# A minibinder against a Caldicellulosiruptor nucleotidyltransferase domain

The target is a nucleotidyltransferase domain-containing protein from Caldicellulosiruptor, possibly just one domain of it.

Target sequence: MIDLELVKSIIIQNLKNLGINVQDVYIFGSRSRSDFSEESDYDIFTVIDDYNGYNKKQLWWTLYKSLHEEFPCIAFDILIRTVKEFEIEKQVVNTLSHEVFIEGKKI

Starting binder, 67 residues: QKKKKYKILRVPFKGNDIFFLIDDDFDLPRFIPIGKGKVSRREIIRLFLKLRKIYMRILFFLEYYLQ

Predicted complex (target, then binder):
């Protein structure tokens, strides 16, 4: 298990440098016990206040690069939503936000 | 006004066709399972996340290491 407090702090600091406040960070998509022992996968869902003029690809790149440099052997999947998007989407079945709302864990 | 476009990725999975509506960032606003097989939303989300992880990792490595 990697240091989730460090993961969160990297996310918060990198987005703060872009003028973006982080509301919450979730991990989700935990594997079943029948997986191969591929222990290196983390699914990260970040809820932010505003895109502040950046598109999702720019924010994704910033976070993935920073996490990859700190944890080069970890496979991250990074998803980003604003609070407005998350609040609306979490109520709609067959969306990613709904699944995070049901089984995600705040870090 | 920008064009809102989604790509559709069709994946056969557990007796269904799963239609993933994917934006330009390979993000998933919605998926639609069609078929008679038994499959849960969790299984579909996990399938999508696995596919996205592979795709985005390849894009990152090409840009970060080879460009």
């Amino acid at each position: 298990m990697i240091d989730l407090e460090l993961v969160k702090s990297i996310i918060i600091q990198n987005l703060k440098n872009l003028g973006i406040n982080v509301q919450d960070v979730y991990i989700f998509g935990s594997r079943s016990r029948s997986d191969f022992s591929e222990e290196s996968d983390y699914d990260i869902f970040t809820v932010i206040d505003d895109y502040n003029g950046y598109n999702k690809k720019q924010l994704w790149w910033t976070l993935y690069k920073s996490l990859h440099e700190e944890f080069p052997c970890i496979a991250f999947d990074i998803l980003i939503r604003t609070v407005k998007e998350f609040e609306i989407e979490k109520q709609v079945v067959n969306t990613l936000s709904h699944e995070v709302f049901i089984e995600g864990k705040k870090i | 006004q920008k064009k809102k476009k989604y790509k559709i990725l069709r994946v056969p999975f557990k007796g269904n066709d799963i239609f993933f509506l994917i934006d330009d960032d390979f993000d998933l606003p919605r998926f639609i399972p069609i078929g008679k097989g038994k499959v849960s939303r969790r299984e579909i989300i996990r399938l999508f996340l696995k596919l996205r992880k592979i795709y985005m990792r390849i894009l990152f490595f090409l840009e970060y290491y080879l460009q």

The site includes a target helix bearing W60, W61, Y64 and H68, strands carrying the acidic D41, D43 and D77, and a loop around N94 that leads into L96. All structures and outcomes here come from computation, not measurement. Each mutant is made from the running best and compared with it.

## The binder helix and the target's aromatic patch

Is E63D predicted to strengthen or weaken binding?

Result: It is predicted to weaken it. Position 63 of the binder helix lies against target W61 with either side chain, but binder R42 stops packing on target E103 and binder F61 leaves target H68. Aspartate keeps the charge and is one carbon shorter, so reach may matter here.

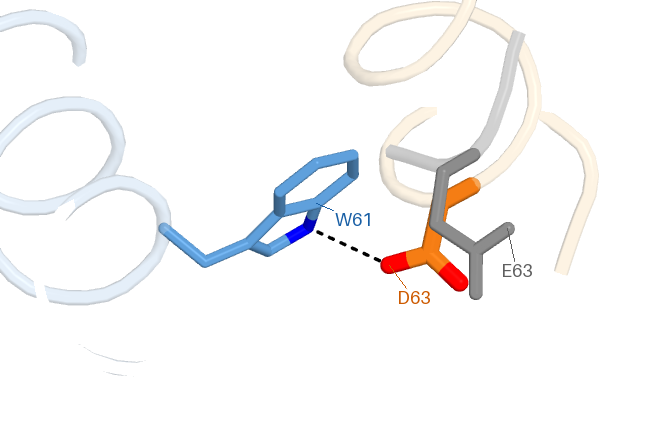
Binder substitution E63D beside target W61, with the old side chain gray, the new one orange and target residues blue. Throughout, dashed lines are the polar contacts of just the one model drawn; the text counts only contacts that most of the models share.

Can F61Y/E63R be ordered without fear of losing binding?

Result: Yes, predicted binding improves, and this becomes the running best. Binder positions 61 and 63 still meet target H68 and W61, respectively, while binder L49, K53 and Y64 add packing on target D43, F76 and E69. Arginine's flat, positive tip may suit a tryptophan ring, but neither substitution can be credited alone.

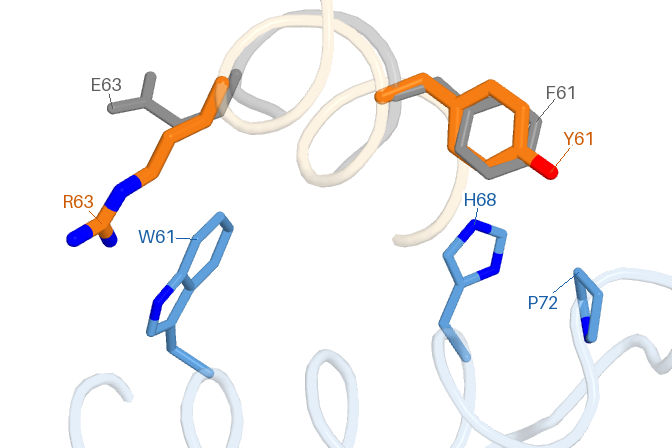
F61Y/E63R with target W61, H68 and P72.

What is the verdict on F31M/F60Q: tighter, looser or the same binding?

Result: Far looser, by prediction, and the binder can no longer be placed reliably. Beforehand, F31 in the binder's third strand pairs backbones with target N94 and packs against it, while helical F60 nestles among target W61, Y64, K65 and H68. Removing both rings may loosen two separate anchors, though the blame cannot be divided.

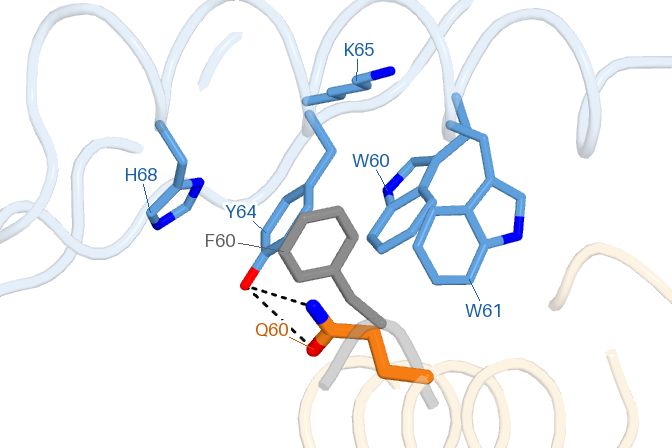
F60Q with target W60, W61, Y64, K65 and H68.

Is M56K bad news for binding?

Result: It is neither good nor bad in the prediction, and M56 stays. Both side chains reach from the binder helix to target W60, lysine's carbon chain presumably standing in for methionine. Elsewhere, binder R52 gains packing on target D77, and binder D23 loses its salt bridge to target K56.

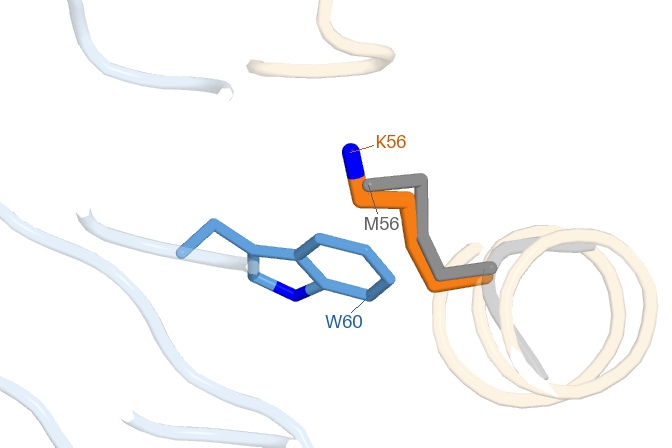
M56K beside target W60.

Suppose R57Y is introduced into the binder. What happens to binding?

Result: It is predicted to weaken. Arginine in the binder helix rests on target A75, whereas tyrosine finds no lasting partner. Binder D25 gains contact with target K56, but binder K53 loses target F76, and binder F60 loses target K65 and H68. The cost may lie in unsettling these neighbors.

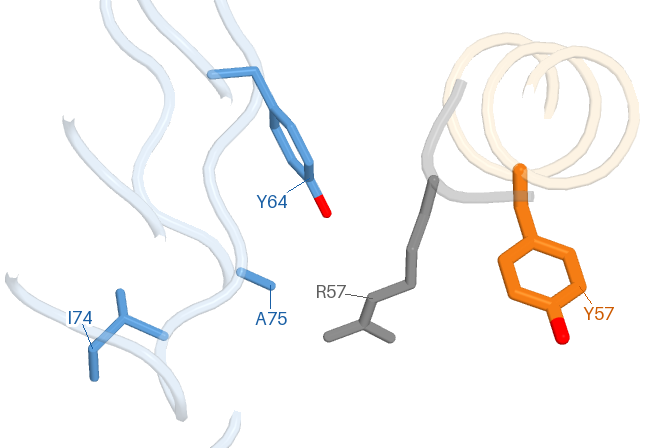
R57Y with target Y64, I74 and A75.

Is Y64N worse at binding than the running best?

Result: Yes, it is predicted to be worse. Near the end of the binder helix, the tyrosine spans target W61, K65 and E69 and hydrogen-bonds to E69. Asparagine only grazes W61, apparently too short to replace either ring or hydroxyl. Binder Y61 also loses its packing on target H68, and binder Y65 its hydrogen bond there.

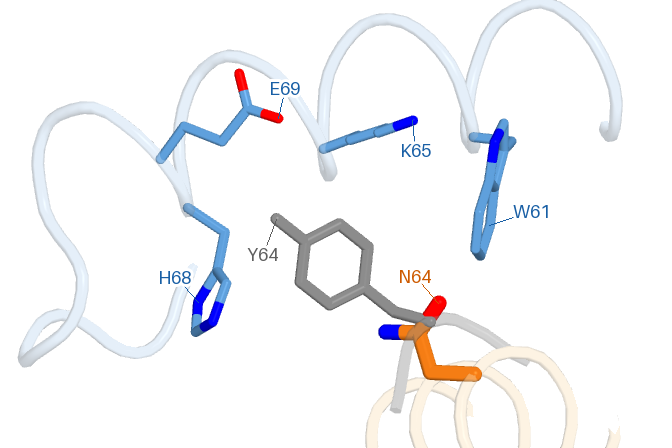
Y64N with target W61, K65, H68 and E69.

## The binder's third strand and the length of its helix

Is R30I expected to strengthen or weaken binding?

Result: It is expected to strengthen it, and joins the running best. Arginine in the binder's third strand only brushes target V92 and N94, while isoleucine packs against N94. Binder R52 also adds packing on target D77. Side chains branched at the beta carbon favor strands, so isoleucine may steady the backbone pairing next door.

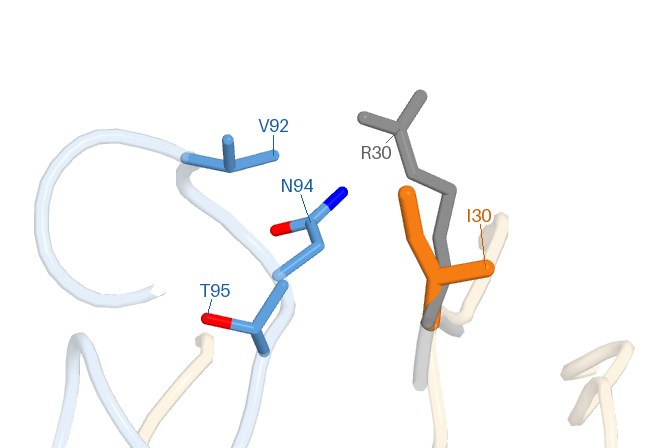
R30I with target V92, N94 and T95.

With I30 in place, can R57Y be ordered without losing binding?

Result: Yes, predicted binding holds steady, and R57 is retained. Here the arginine merely skims target Y64 and A75, and the tyrosine skims target Y64 and H68, though binder Y61 loses its packing on H68. With the arginine less engaged than before, there may be less to lose.

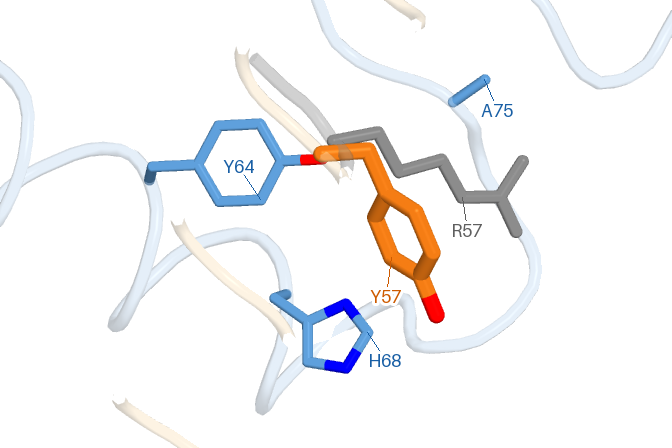
R57Y in the I30 background, with target Y64, H68 and A75.

Does F60Y give tighter, looser or unchanged binding?

Result: Predicted binding is far looser. Binder F60 fits among target W60, W61, Y64, K65 and H68, but tyrosine keeps only W61 and Y64. Binder F48, R52 and K53 also lose packing, despite new contacts from the loop at binder D24 and D25. This snug patch seems unable to accept an added hydroxyl without shifting the helix.

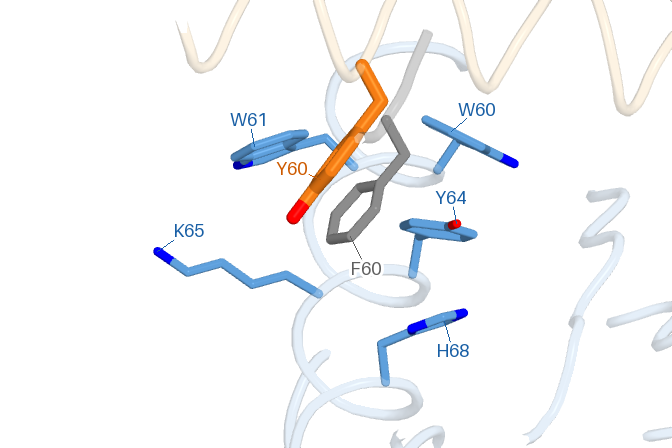
F60Y with target W60, W61, Y64, K65 and H68.

Does R41F spell trouble for binding?

Result: Yes, a large loss is predicted. At the start of the binder helix, both side chains pack on target V93 and N94, and the only contact lost is binder L49 with target D43. A flexible, polar side chain may suit this loop better, but the contacts do not explain so large a drop.

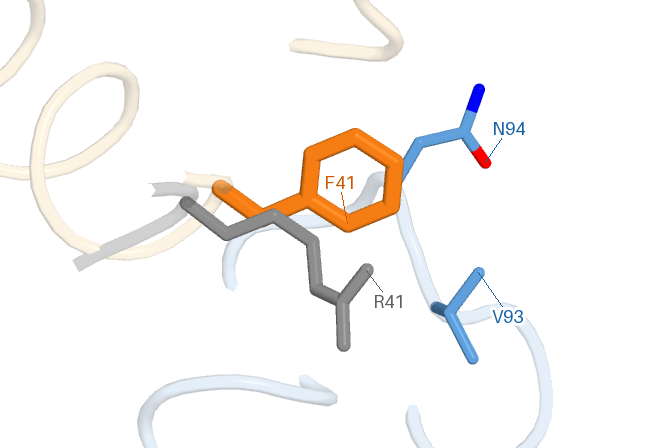
R41F with target V93 and N94.

What happens to binding if F60L/R63K is introduced?

Result: It is predicted to weaken greatly. Binder L60 keeps target W60, W61 and Y64 but misses K65 and H68, and binder K63 lacks arginine's steady contact with W61. Binder I30, F48 and L49 lose packing, and binder K4 approaches the likewise positive target R81. Both replacements give up flat surfaces that suit aromatic partners, but their effects cannot be separated.

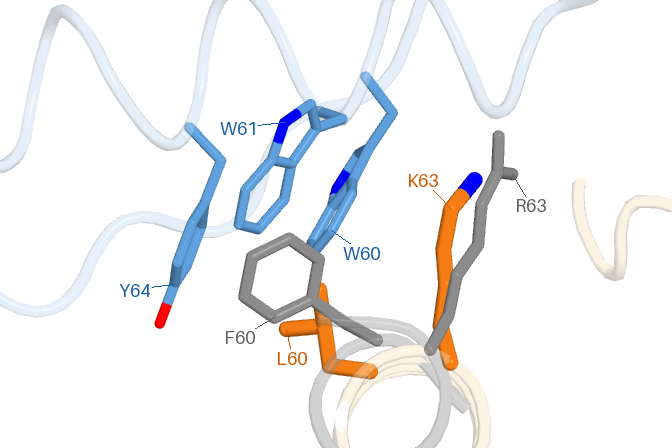
F60L/R63K with target W60, W61 and Y64, the old binder laid onto the new pose.

## The binder's strands and connecting loop

Does P12K bind less well than the running best?

Result: No, it is predicted to be equivalent, and P12 stays. Neither proline nor lysine makes lasting target contact from the binder's first strand, which probably explains the indifference.

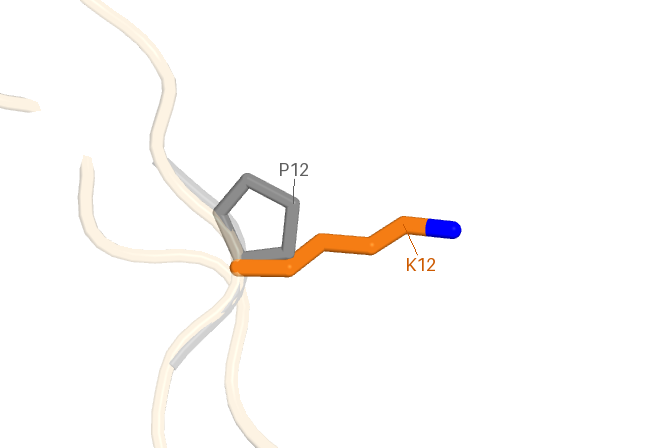
P12K, with no target residue near enough to draw.

Is D24E predicted to strengthen or weaken binding?

Result: Neither; predicted binding stays about the same, and D24 remains. This binder loop residue grazes target K57 as aspartate and has no steady partner as glutamate. Binder K53 loses packing on target D41 but keeps the salt bridge, so little appears to be at stake.

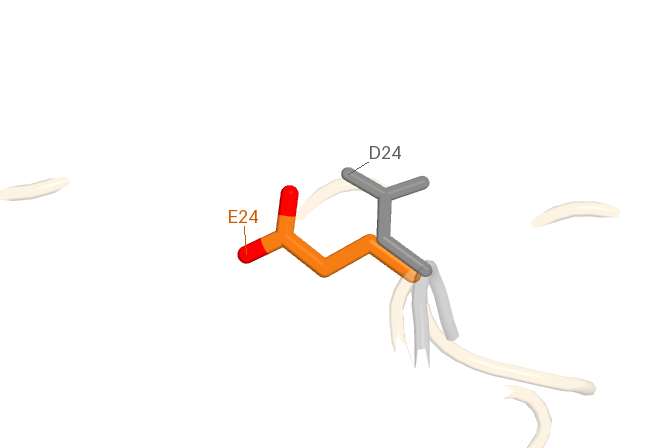
D24E, with no target residue near enough to draw.

Can P29V be ordered without worry about binding?

Result: Yes, binding is predicted to improve, and V29 enters the running best. Proline in the binder's third strand lightly touches target N94 and T95, and valine only T95, so contacts do not account for the gain. Valine favors strands and supplies the backbone NH that proline lacks, which may help shape this segment.

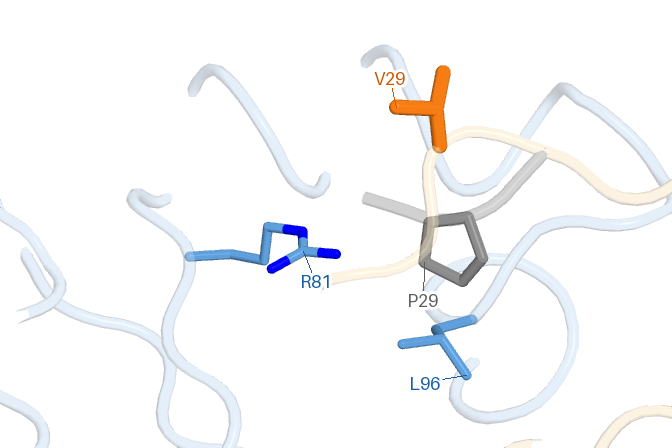
P29V with target R81 and L96.

## The acidic patch, the aromatic patch and the region around target L96

What is the verdict on K53R/Y64W?

Result: Predicted binding is looser. In the binder helix, R53 preserves lysine's salt bridges to target D41 and D43 but loses packing on A75 and F76. Binder W64 forfeits tyrosine's steady contacts, including the hydrogen bond to target E69, and binder positions 60, 61 and 65 lose contacts too. Either bulkier side chain could be a poor fit.

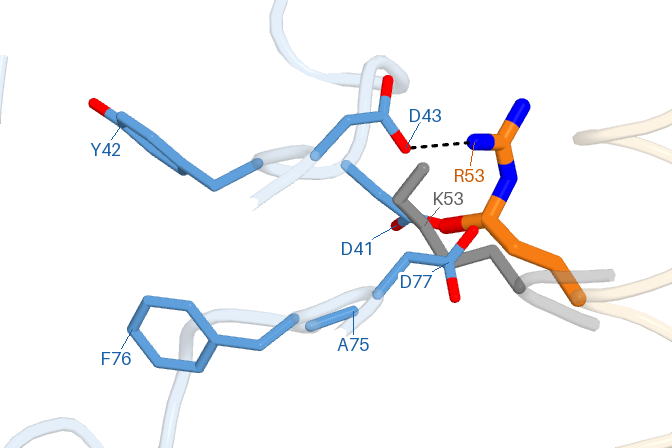
K53R with target D41, D43, A75, F76 and D77.

Is L28A bad news for binding?

Result: Yes, the prediction is for weaker binding. Leucine in the binder loop packs on target L96, and alanine gives this up while gaining a backbone hydrogen bond to target R81. Binder D27, F31 and R41 add contacts, but these apparently cannot replace a well-fitted hydrophobic pair.

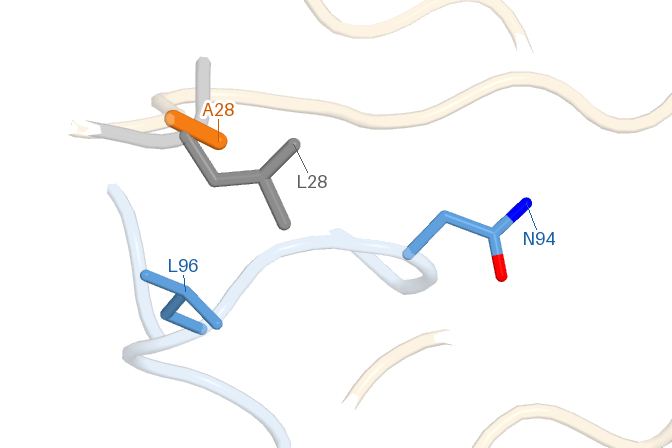
L28A with target N94 and L96.

Suppose V29P/R63F is introduced. How does binding respond?

Result: It is predicted to fall sharply. The restored binder proline brushes target N94, T95 and L96, and binder F63 still packs on target W61. However, binder L28 and F48 both lose target L96. Undoing P29V probably explains part of the drop, while the effect of R63F alone is unknown.

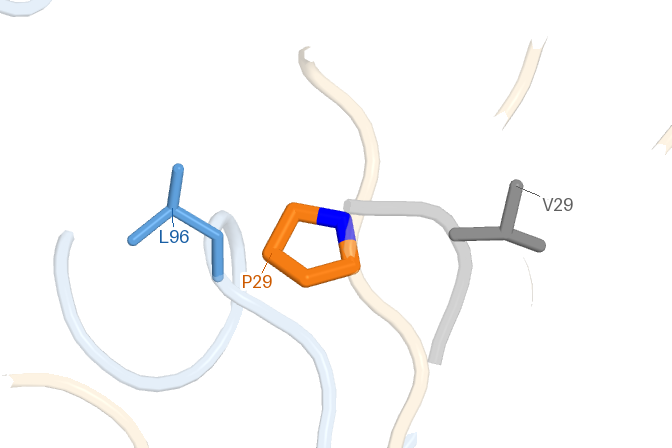
V29P beside target L96.

Is R57Q a poorer binder than the running best?

Result: No, the two are predicted to be about equal, and R57 stays. Both side chains just graze target Y64 and A75 from the binder helix, suggesting that the positive charge contributes little in this background.

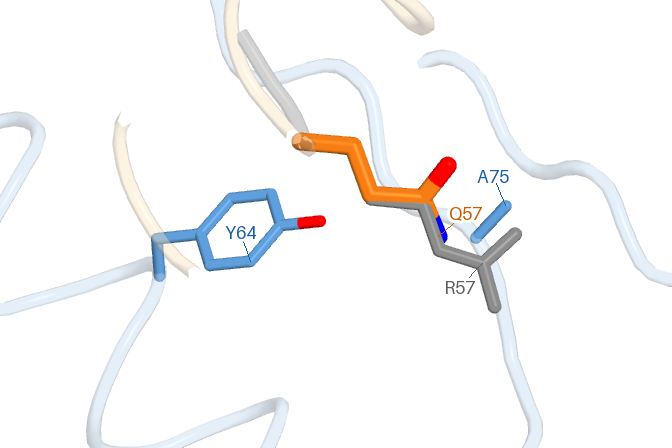
R57Q with target Y64 and A75.

Is L28F predicted to strengthen or weaken binding?

Result: It is predicted to weaken it. The binder's new ring packs on target T95 as well as L96, and its backbone hydrogen-bonds to target R81. Yet binder I45 and F48 lose L96, and binder L49 loses target D43. Together with L28A, this suggests a size requirement: alanine underfills the space, while phenylalanine crowds the binder helix away.

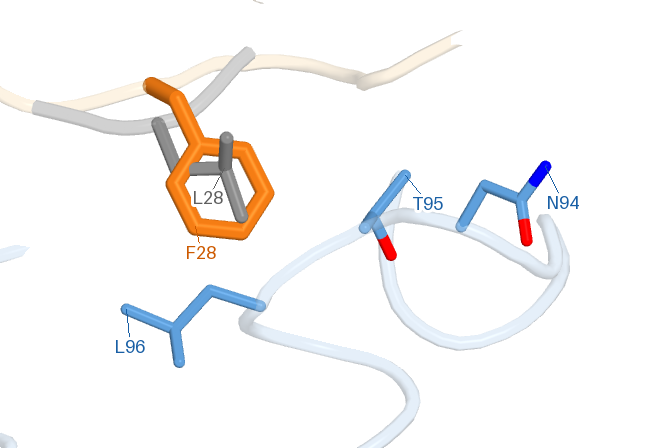
L28F with target N94, T95 and L96.

## What the target asks of a binder

The best design overall carries P29V/R30I/F61Y/E63R. It is predicted to bind far better than the starting binder, and its interface is modelled with confidence.

Final sequence: QKKKKYKILRVPFKGNDIFFLIDDDFDLVIFIPIGKGKVSRREIIRLFLKLRKIYMRILFYLRYYLQ

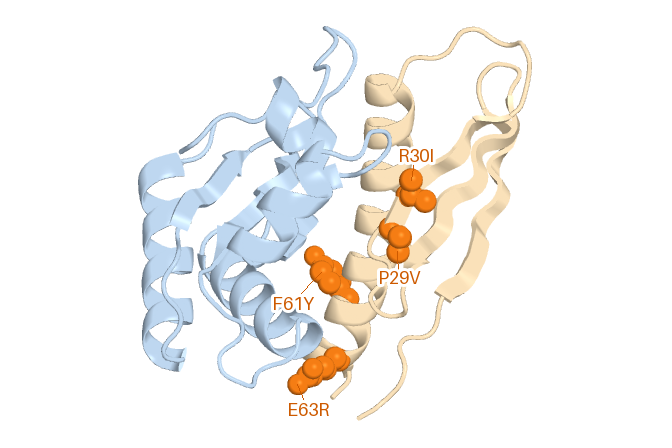
The final complex, target pale blue and binder pale orange, with side chains that differ from the start as orange spheres.

At the target's aromatic patch, the predictions favor phenylalanine at binder position 60 and tyrosine at 64, where it reaches target E69. Binder Y61 and R63 are favored as a pair, facing target H68 and W61.

Along the target's N94 loop, they favor valine at binder position 29 and isoleucine at 30, beside the backbone pairing made by binder F31, with arginine retained at 41. Target L96 is best served by a medium-sized leucine at binder position 28, alongside binder I45, F48 and L49.

Complementary charges complete the modelled interface. Binder R52 and K53 meet target D77, D41 and D43, binder R42 meets target E103, and binder D23, D25 and D27 meet target K56, K57 and R81. None of these is tested alone.

Binder positions 12, 24 and 56 tolerate the substitutions tried, as does 57 once I30 is present. The predictions argue against even an added hydroxyl at binder position 60, phenylalanine at 41, proline at 29, aspartate at 63, asparagine at 64, and shrinking or enlarging L28.